Researcher: This site on an SRPBCC family protein sets a greasy patch of leucines and phenylalanines beside a strand rich in lysine and arginine. How does an 80-residue minibinder cover the one while accommodating the charges of the other?

The target sequence is MPVIEIKTEVQLAGVSGKTIADFLLHCTDRDYQNWWPGTHLAWHTKRQSPGDTGNVVFFDEYVGKKRLKFEAVVVRYTPGKEIVWQMKKFVRLPVWLVIRFEDRGEGTVLTHVLKAGFPGVGRLLDRLLSLFFTPQFEKDMDEHARTEFKKLAAILG

The starting binder is SSAAIRAEIREILRYIAFLKRLRNGMENGDDDDGFSFDFDDEDGSEEAREEKQRILREMRSILREFRQMLAEAIAELAAQ

Predicted complex (target, then binder):
Amino acid sequence: MPVIEIKTEVQLAGVSGKTIADFLLHCTDRDYQNWWPGTHLAWHTKRQSPGDTGNVVFFDEYVGKKRLKFEAVVVRYTPGKEIVWQMKKFVRLPVWLVIRFEDRGEGTVLTHVLKAGFPGVGRLLDRLLSLFFTPQFEKDMDEHARTEFKKLAAILG
Amino acid sequence: SSAAIRAEIREILRYIAFLKRLRNGMENGDDDDGFSFDFDDEDGSEEAREEKQRILREMRSILREFRQMLAEAIAELAAQ
Repeated sequence: MPVIEIKTEVQLAGVSGKTIADFLLHCTDRDYQNWWPGTHLAWHTKRQSPGDTGNVVFFDEYVGKKRLKFEAVVVRYTPGKEIVWQMKKFVRLPVWLVIRFEDRGEGTVLTHVLKAGFPGVGRLLDRLLSLFFTPQFEKDMDEHARTEFKKLAAILG
Repeated sequence: SSAAIRAEIREILRYIAFLKRLRNGMENGDDDDGFSFDFDDEDGSEEAREEKQRILREMRSILREFRQMLAEAIAELAAQ
């Protein structure tokens, strides 16, 4: 079980999981900035892999007052259903973002989950994870995810 | 067993190296390495600066704990 798990579920009208997933996988800095001006700073693929699993992505944004700027790798992609990114800081880190879709009628239910935790002797590093992913950050991340995907559904719908 | 202790030593060494690199990136604010978390770029808030210092202190504390674990694992291996 990961030591950090921040889960948000949001219902989105007028847009499918496939439409959202395609946007995310092909997102550019301009797309990202237009999506949420001032909060979304950069999102682009630095290295493309066939079929999108393995893409190395850069992104830069604010969640609450914290600026998150790092690379991630798409470690799993199921079209229309799920995208999983793993944070990369010179090496892969045990920090994942999972976005799942379950289409319902003309919309979708989007599940956004941030997971983190170190195995074995690396559990000492979980003390750092707790300092980064505070209760305030959890509230900010939940609000952030709800707001951003409501905005995106309005744009893409 | 001796093999298990050696594997633990390697893992501890990896985490020590990782922490040193992460700490240096936080202290220097170097974005080119792709491992910088910026907590207080906006307006230099005192809360953000205090949070960064708390994280850096914890990193130093964890490094000391890993070094102690390393020394203990090396001693146990030598006793094999």

Modeller: It starts with two helices on the patch and the loop between them along the strand. Every structure and binding outcome here is a model's prediction, not a measurement.

Researcher: In the binder's loop, F35 touches target K89, and F39 lies against target K66 and F132. What happens to binding with F35V and F39D?

Modeller: It likely goes down. V35 finds no steady partner, D39 only grazes target R67, and binder D38 loses its backbone hydrogen bond there. Removing both rings may loosen this loop. The start remains the working design.

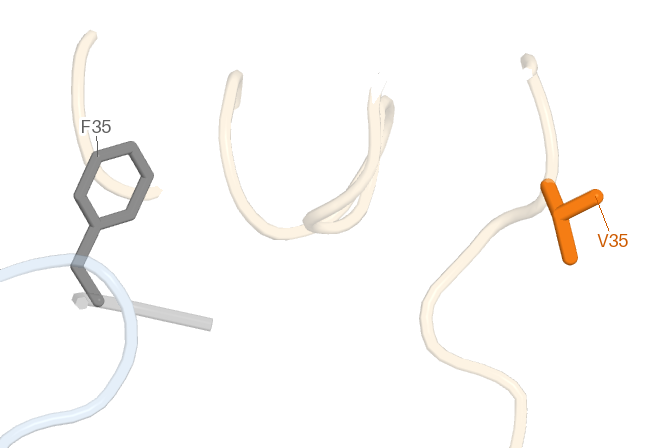
F35V, with the old binder overlaid on the new pose and no target residue near enough to draw; close-ups show old side chains gray, new ones orange and target residues blue. Only one of the repeated predictions is pictured each time, with dashes for its possible hydrogen bonds; the description keeps to bonds found in a majority of the models.

Researcher: First-helix F18 contacts target F90, L93 and L125, while loop D33 brushes target F90. Do you estimate that F18L with D33F strengthens, weakens or preserves binding?

Modeller: Strengthens, by this estimate, and both mutations enter the working design. L18 keeps target F90 and L93, F33 reaches L129 and F132, and binder F35 shifts onto target L68 and F132. A ring plausibly suits that oily surface better than a carboxylate, though the two mutations share the credit.

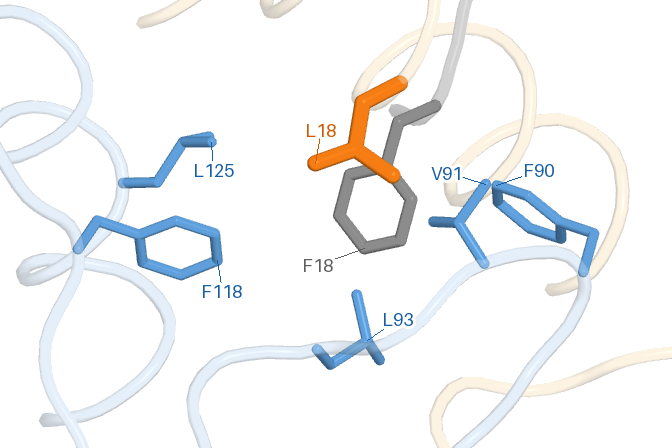
F18L among target F90, V91, L93, F118 and L125.

Researcher: F33 now sits on target L129 and F132, and second-helix M59 on target L128. How does F33L with M59H compare?

Modeller: It is predicted to bind worse than the working design. L33 merely skims target K89, and H59 skims L128. A smaller side chain and a more polar one probably leave hydrophobic surface uncovered.

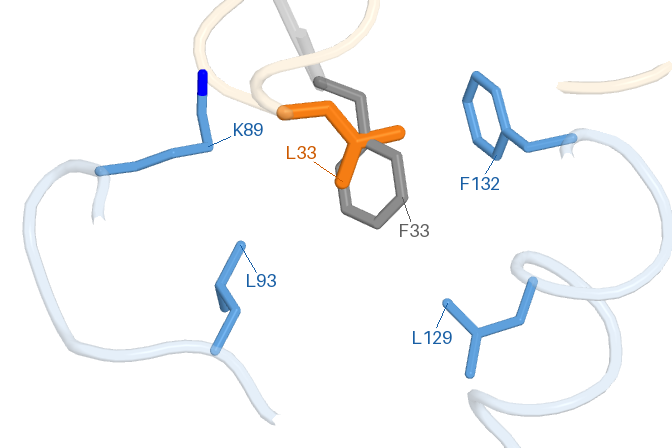
F33L with target K89, L93, L129 and F132.

Researcher: On the second helix, I62 touches target L124, R127 and L128; E65 touches L124 and forms a salt bridge with R127. Is I62V with E65Q a gain, a loss or neutral?

Modeller: A predicted loss. The shorter V62 no longer reaches target L128, and uncharged Q65 offers R127 only a hydrogen bond. Either could contribute.

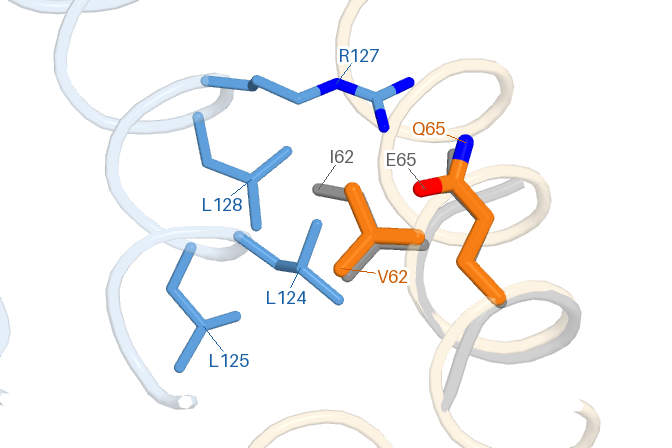
I62V and E65Q beside target L124, L125, R127 and L128.

Researcher: F35 contacts target L68, F132 and F133. On the second helix, E50 has no steady partner and M69 touches target V121. Any benefit from F35I, E50R and M69L?

Modeller: No predicted benefit or harm. I35 keeps both target phenylalanines, so a branched aliphatic side chain seems adequate. R50 makes no steady contact, L69 only grazes target L124, and binder E51 loses its salt bridge to target K66.

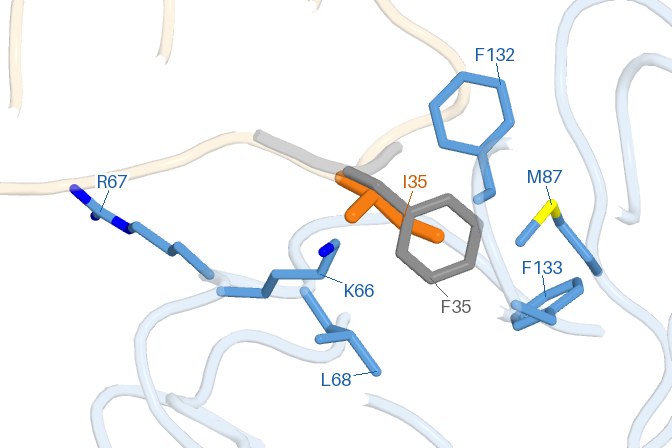
F35I near target K66, L68, F132 and F133.

Researcher: F39 now rests on target K65, and E65 still contacts target L124 and R127. What happens with F39Y and E65A?

Modeller: Binding likely stays put. Y39 has no steady contact and A65 loses the salt bridge. That bridge looks dispensable, which shifts suspicion for the earlier loss toward I62V.

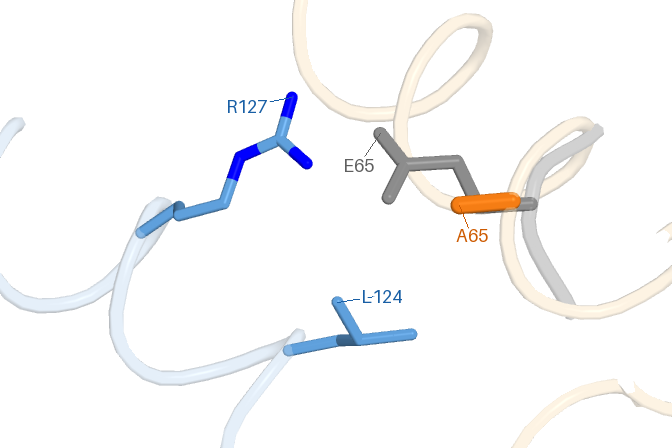
E65A beside target L124 and R127.

Researcher: First-helix Y15 covers target F118, V121, G122 and L125 and hydrogen-bonds to the P119 backbone. On the second helix, E51 pairs with target K66, and F66 touches target L124 and L125. Your estimate for Y15N, E51R and F66I?

Modeller: Binding weakens sharply, by this estimate. N15 and I66 make only glancing contacts, R51 loses the pairing, and binder L18, L19 and L22 lose packing too. Both helices probably suffer from giving up a large ring on the patch.

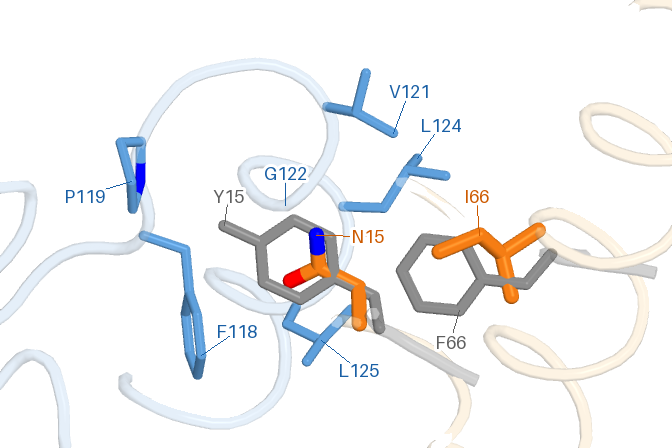
Y15N and F66I around target F118, V121, G122, L124 and L125.

Researcher: First-helix E8 has no steady contact, L18 touches target F90 and L93, and F35 touches target L68, F132 and F133. How does the variant with E8S, L18A and F35W compare?

Modeller: Its predicted binding is far worse. Neither S8 nor A18 holds the target, and binder L22 leaves target F90. W35 reaches target F70 and F137 but loses F132. Alanine may be too short, or tryptophan may displace the loop.

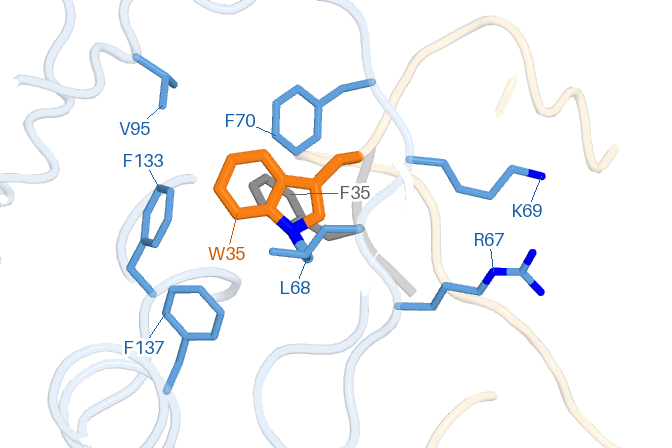
F35W among target L68, F70, F133 and F137.

Researcher: Loop F37 touches target K66, and M59 touches target L128. How would you label F37Y with M59L?

Modeller: A loss, in the model. Both new residues keep those partners, so their own contacts don't explain it. Elsewhere, binder F33 loses target F132 and binder L22 loses target F90, which may matter.

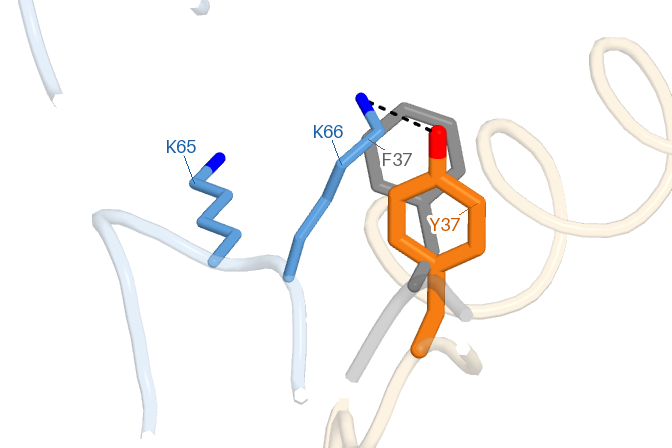
F37Y beside target K65 and K66.

Researcher: F35 lies on target L68, F132 and F133, loop D38 hydrogen-bonds to target Y62, and second-helix I55 touches target L131 and F132. Any benefit from F35V, D38S and I55V?

Modeller: None predicted, and no harm. V35 settles on target L68 and M87, S38 loses the hydrogen bond, and V55 keeps both partners. Unlike before, valine at 35 finds contacts, perhaps because F33 now anchors the loop.

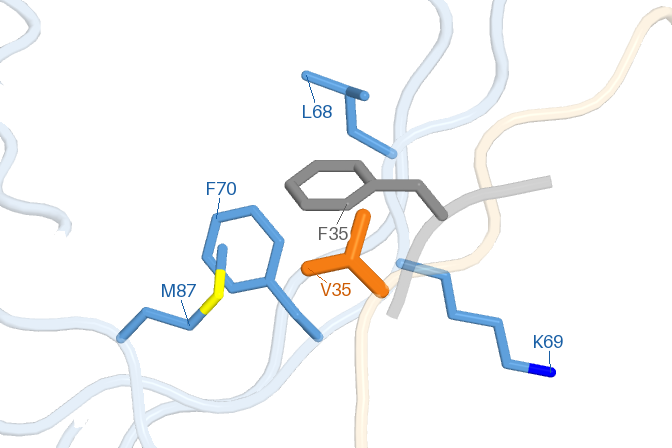
F35V near target L68, K69, F70 and M87, with the old binder overlaid on the new pose.

Researcher: Again D38 starts on target Y62 and I55 on target L131 and F132, with F39 on target K65. What happens with D38S, F39D and I55V?

Modeller: Binding likely stays put. S38 makes a backbone hydrogen bond with target K65, D39 has no steady partner, and V55 keeps its contacts. The side chains at 38 and 39 seem to contribute little here.

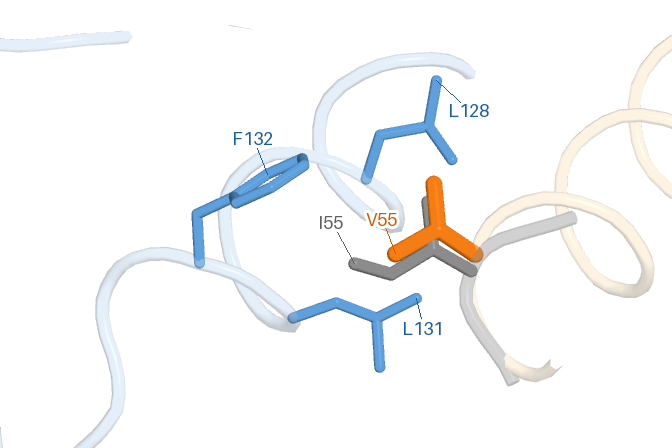
I55V with target L128, L131 and F132.

Researcher: Loop D32 brushes target K89, F35 contacts target L68, F132 and F133, and F39 touches target K65. Your estimate for D32P, F35I and F39D?

Modeller: Binding strengthens, by this estimate, and all three join the working design. P32 meets target F132, and I35 adds K66 while keeping the old partners. D39 has none. Binder F33 gains target M87 and F118, and binder D30 pairs with target K89. Proline may stiffen the loop favorably; the other two mutations appear in neutral variants, but nothing isolates D32P.

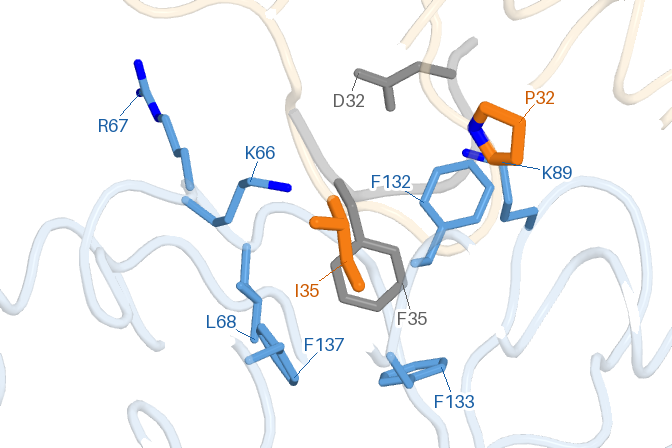
F35I and D32P near target K66, L68, K89, F132 and F133.

Researcher: Y15 covers target F118, V121, G122 and L125, and first-helix R21 touches target F90. How does Y15M with R21Y compare?

Modeller: It is expected to bind comparably. M15 keeps only target G122, while Y21 lies on K89 and F90. The added ring may offset the lost one, so this doesn't show that Y15 is expendable.

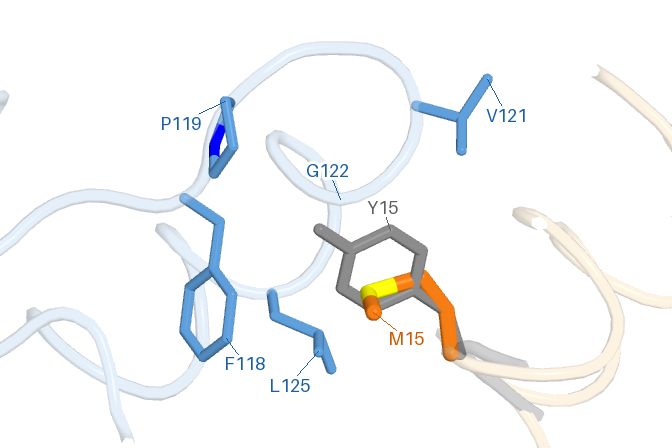
Y15M beside target F118, V121, G122 and L125.

Researcher: P32 touches target F132. Second-helix E58 lies on target L131 and forms a salt bridge with R127, and M69 touches target V121. Are P32G, E58L and M69L together a gain, a loss or neutral?

Modeller: A computed loss. G32 leaves target F132, L58 trades the salt bridge for contact with L128, and L69 just brushes L124. Flexible glycine plausibly unsettles the loop, though it isn't tested alone.

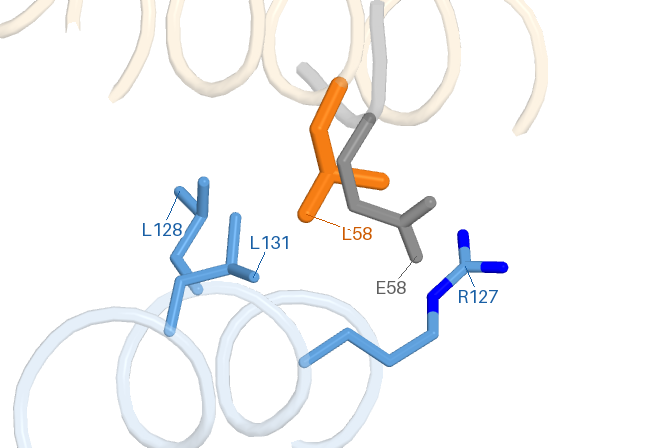
E58L with target R127, L128 and L131.

Researcher: Y15 is on target F118, V121, G122 and L125. F33 nestles among target M87, L93, F118, L128, L129 and F132, and loop S36 pairs backbone to backbone with target R67. Any benefit from Y15L, F33W and S36D?

Modeller: None; it's a predicted liability. L15 loses target F118 and L125, W33 loses M87, and binder P32 slips off target F132. D36 keeps the backbone bond. Leucine may cover too little, or tryptophan may crowd the pocket.

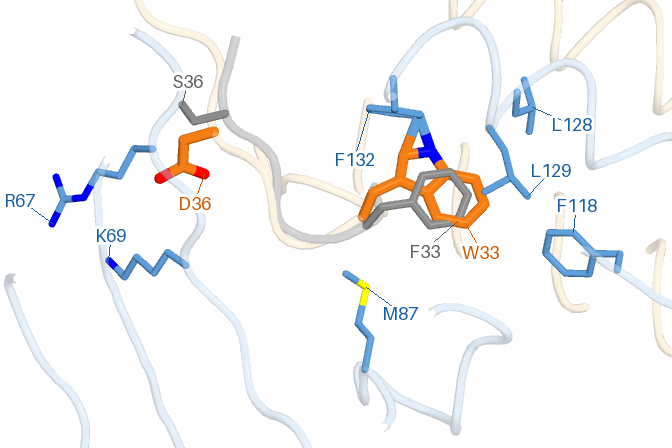
F33W and S36D near target R67, M87, F118, L129 and F132.

Researcher: In the loop, D30 forms a salt bridge with target K89 and the D31 backbone hydrogen-bonds to it. E58 contacts target R127 and L131. What happens with D30E, D31P and E58L?

Modeller: Binding likely stays put. Both salt bridges go, but P31 keeps the backbone bond and L58 adds target L128. Neither bridge seems essential, making E58L a less likely cause of the earlier loss.

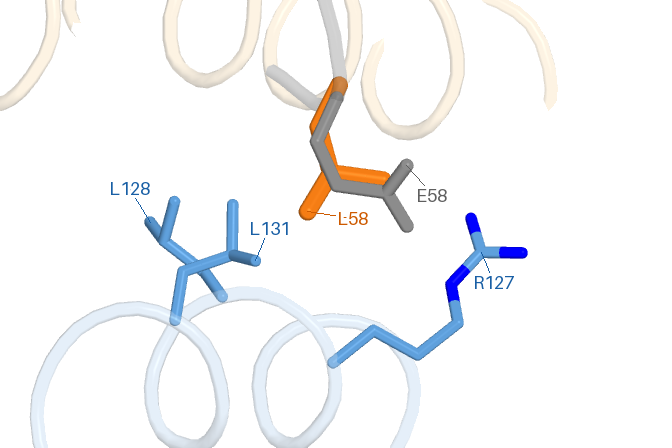
E58L beside target R127, L128 and L131.

Researcher: Along the first helix, Y15 covers target F118, V121, G122 and L125, L18 touches F90 and F118, and L19 touches L125. Your estimate for Y15I, L18H and L19Q?

Modeller: Binding weakens greatly, by this estimate. The model cannot place the binder with confidence, so new contacts can't be read. Losing a ring and making two leucines polar probably spoils the helix's hydrophobic face.

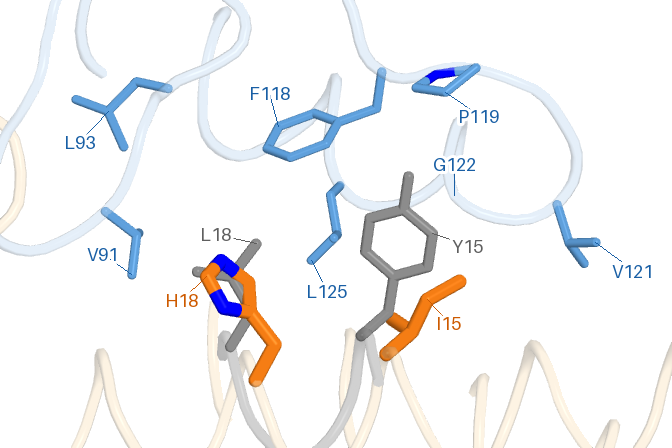
Y15I and L18H with target L93, F118, V121 and L125.

Researcher: F33 fills the pocket between target M87, L93, F118, L128, L129 and F132, and E65 contacts target L124 and R127. How does F33I with E65A compare?

Modeller: It is predicted to bind worse. I33 keeps only target M87 and F132, and A65 only L124. Since E65A appears in a neutral variant, an underfilled pocket is the likelier cause.

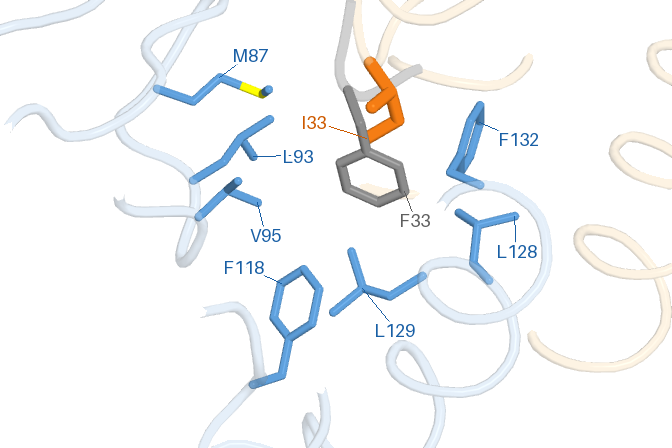
F33I among target M87, L93, F118, L128, L129 and F132.

Researcher: The S36 backbone bonds to target R67, and I55 touches target L131 and F132. How would you label S36D with I55V?

Modeller: Neutral, as predicted here. D36 keeps the bond and also leans on target R67, while V55 retains both partners. A backbone bond needs no particular side chain, and valine apparently suffices at 55.

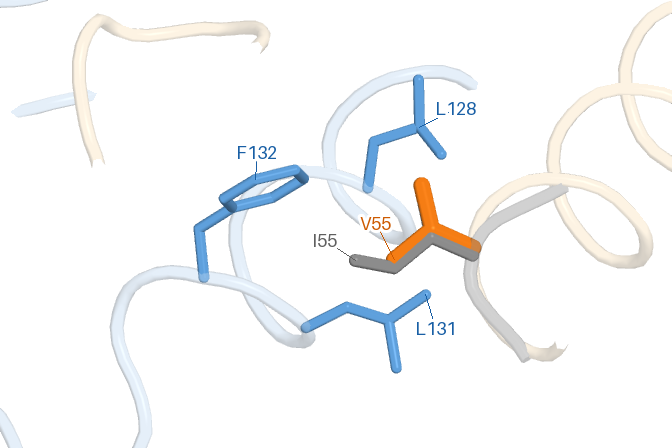
I55V against target L128, L131 and F132.

Researcher: Which design comes out best overall?

Modeller: The one carrying F18L, D32P, D33F, F35I and F39D. It is predicted to bind better than the start, with a confidently modelled interface.

Its sequence is SSAAIRAEIREILRYIALLKRLRNGMENGDDPFGISFDDDDEDGSEEAREEKQRILREMRSILREFRQMLAEAIAELAAQ

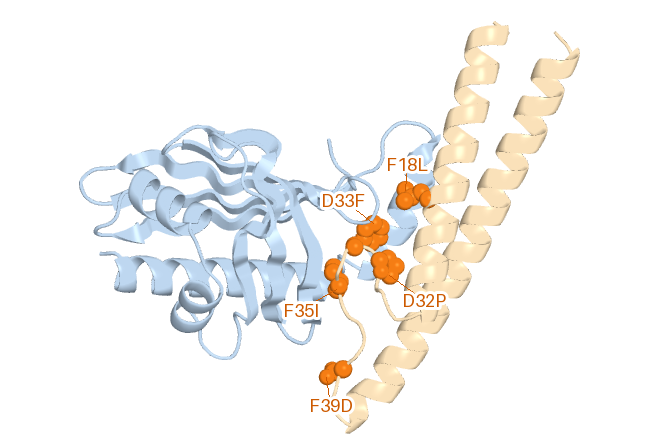
The final complex, with the target pale blue, the binder pale orange and side chains that differ from the start as orange spheres.

Researcher: What does this target want from a binder?

Modeller: The predictions favor broad hydrophobic coverage. In the binder's loop, that means phenylalanine at 33 in the pocket, proline at 32, a hydrophobe such as isoleucine at 35, and backbone pairing with target R67 and K69. The first helix does best with tyrosine at 15 and leucines at 18 and 19, spanning target F90, F118 and L125. On the second, keep M59, I62 and F66 along the target helix bearing L124 to L128.

Binder positions 36, 38, 39 and 55 tolerate the changes tried, and individual salt bridges look negotiable. Avoid leucine, isoleucine or tryptophan at 33, glycine at 32, and tiny or polar side chains on the helices' hydrophobic faces. These preferences are inferences, since every variant combines mutations.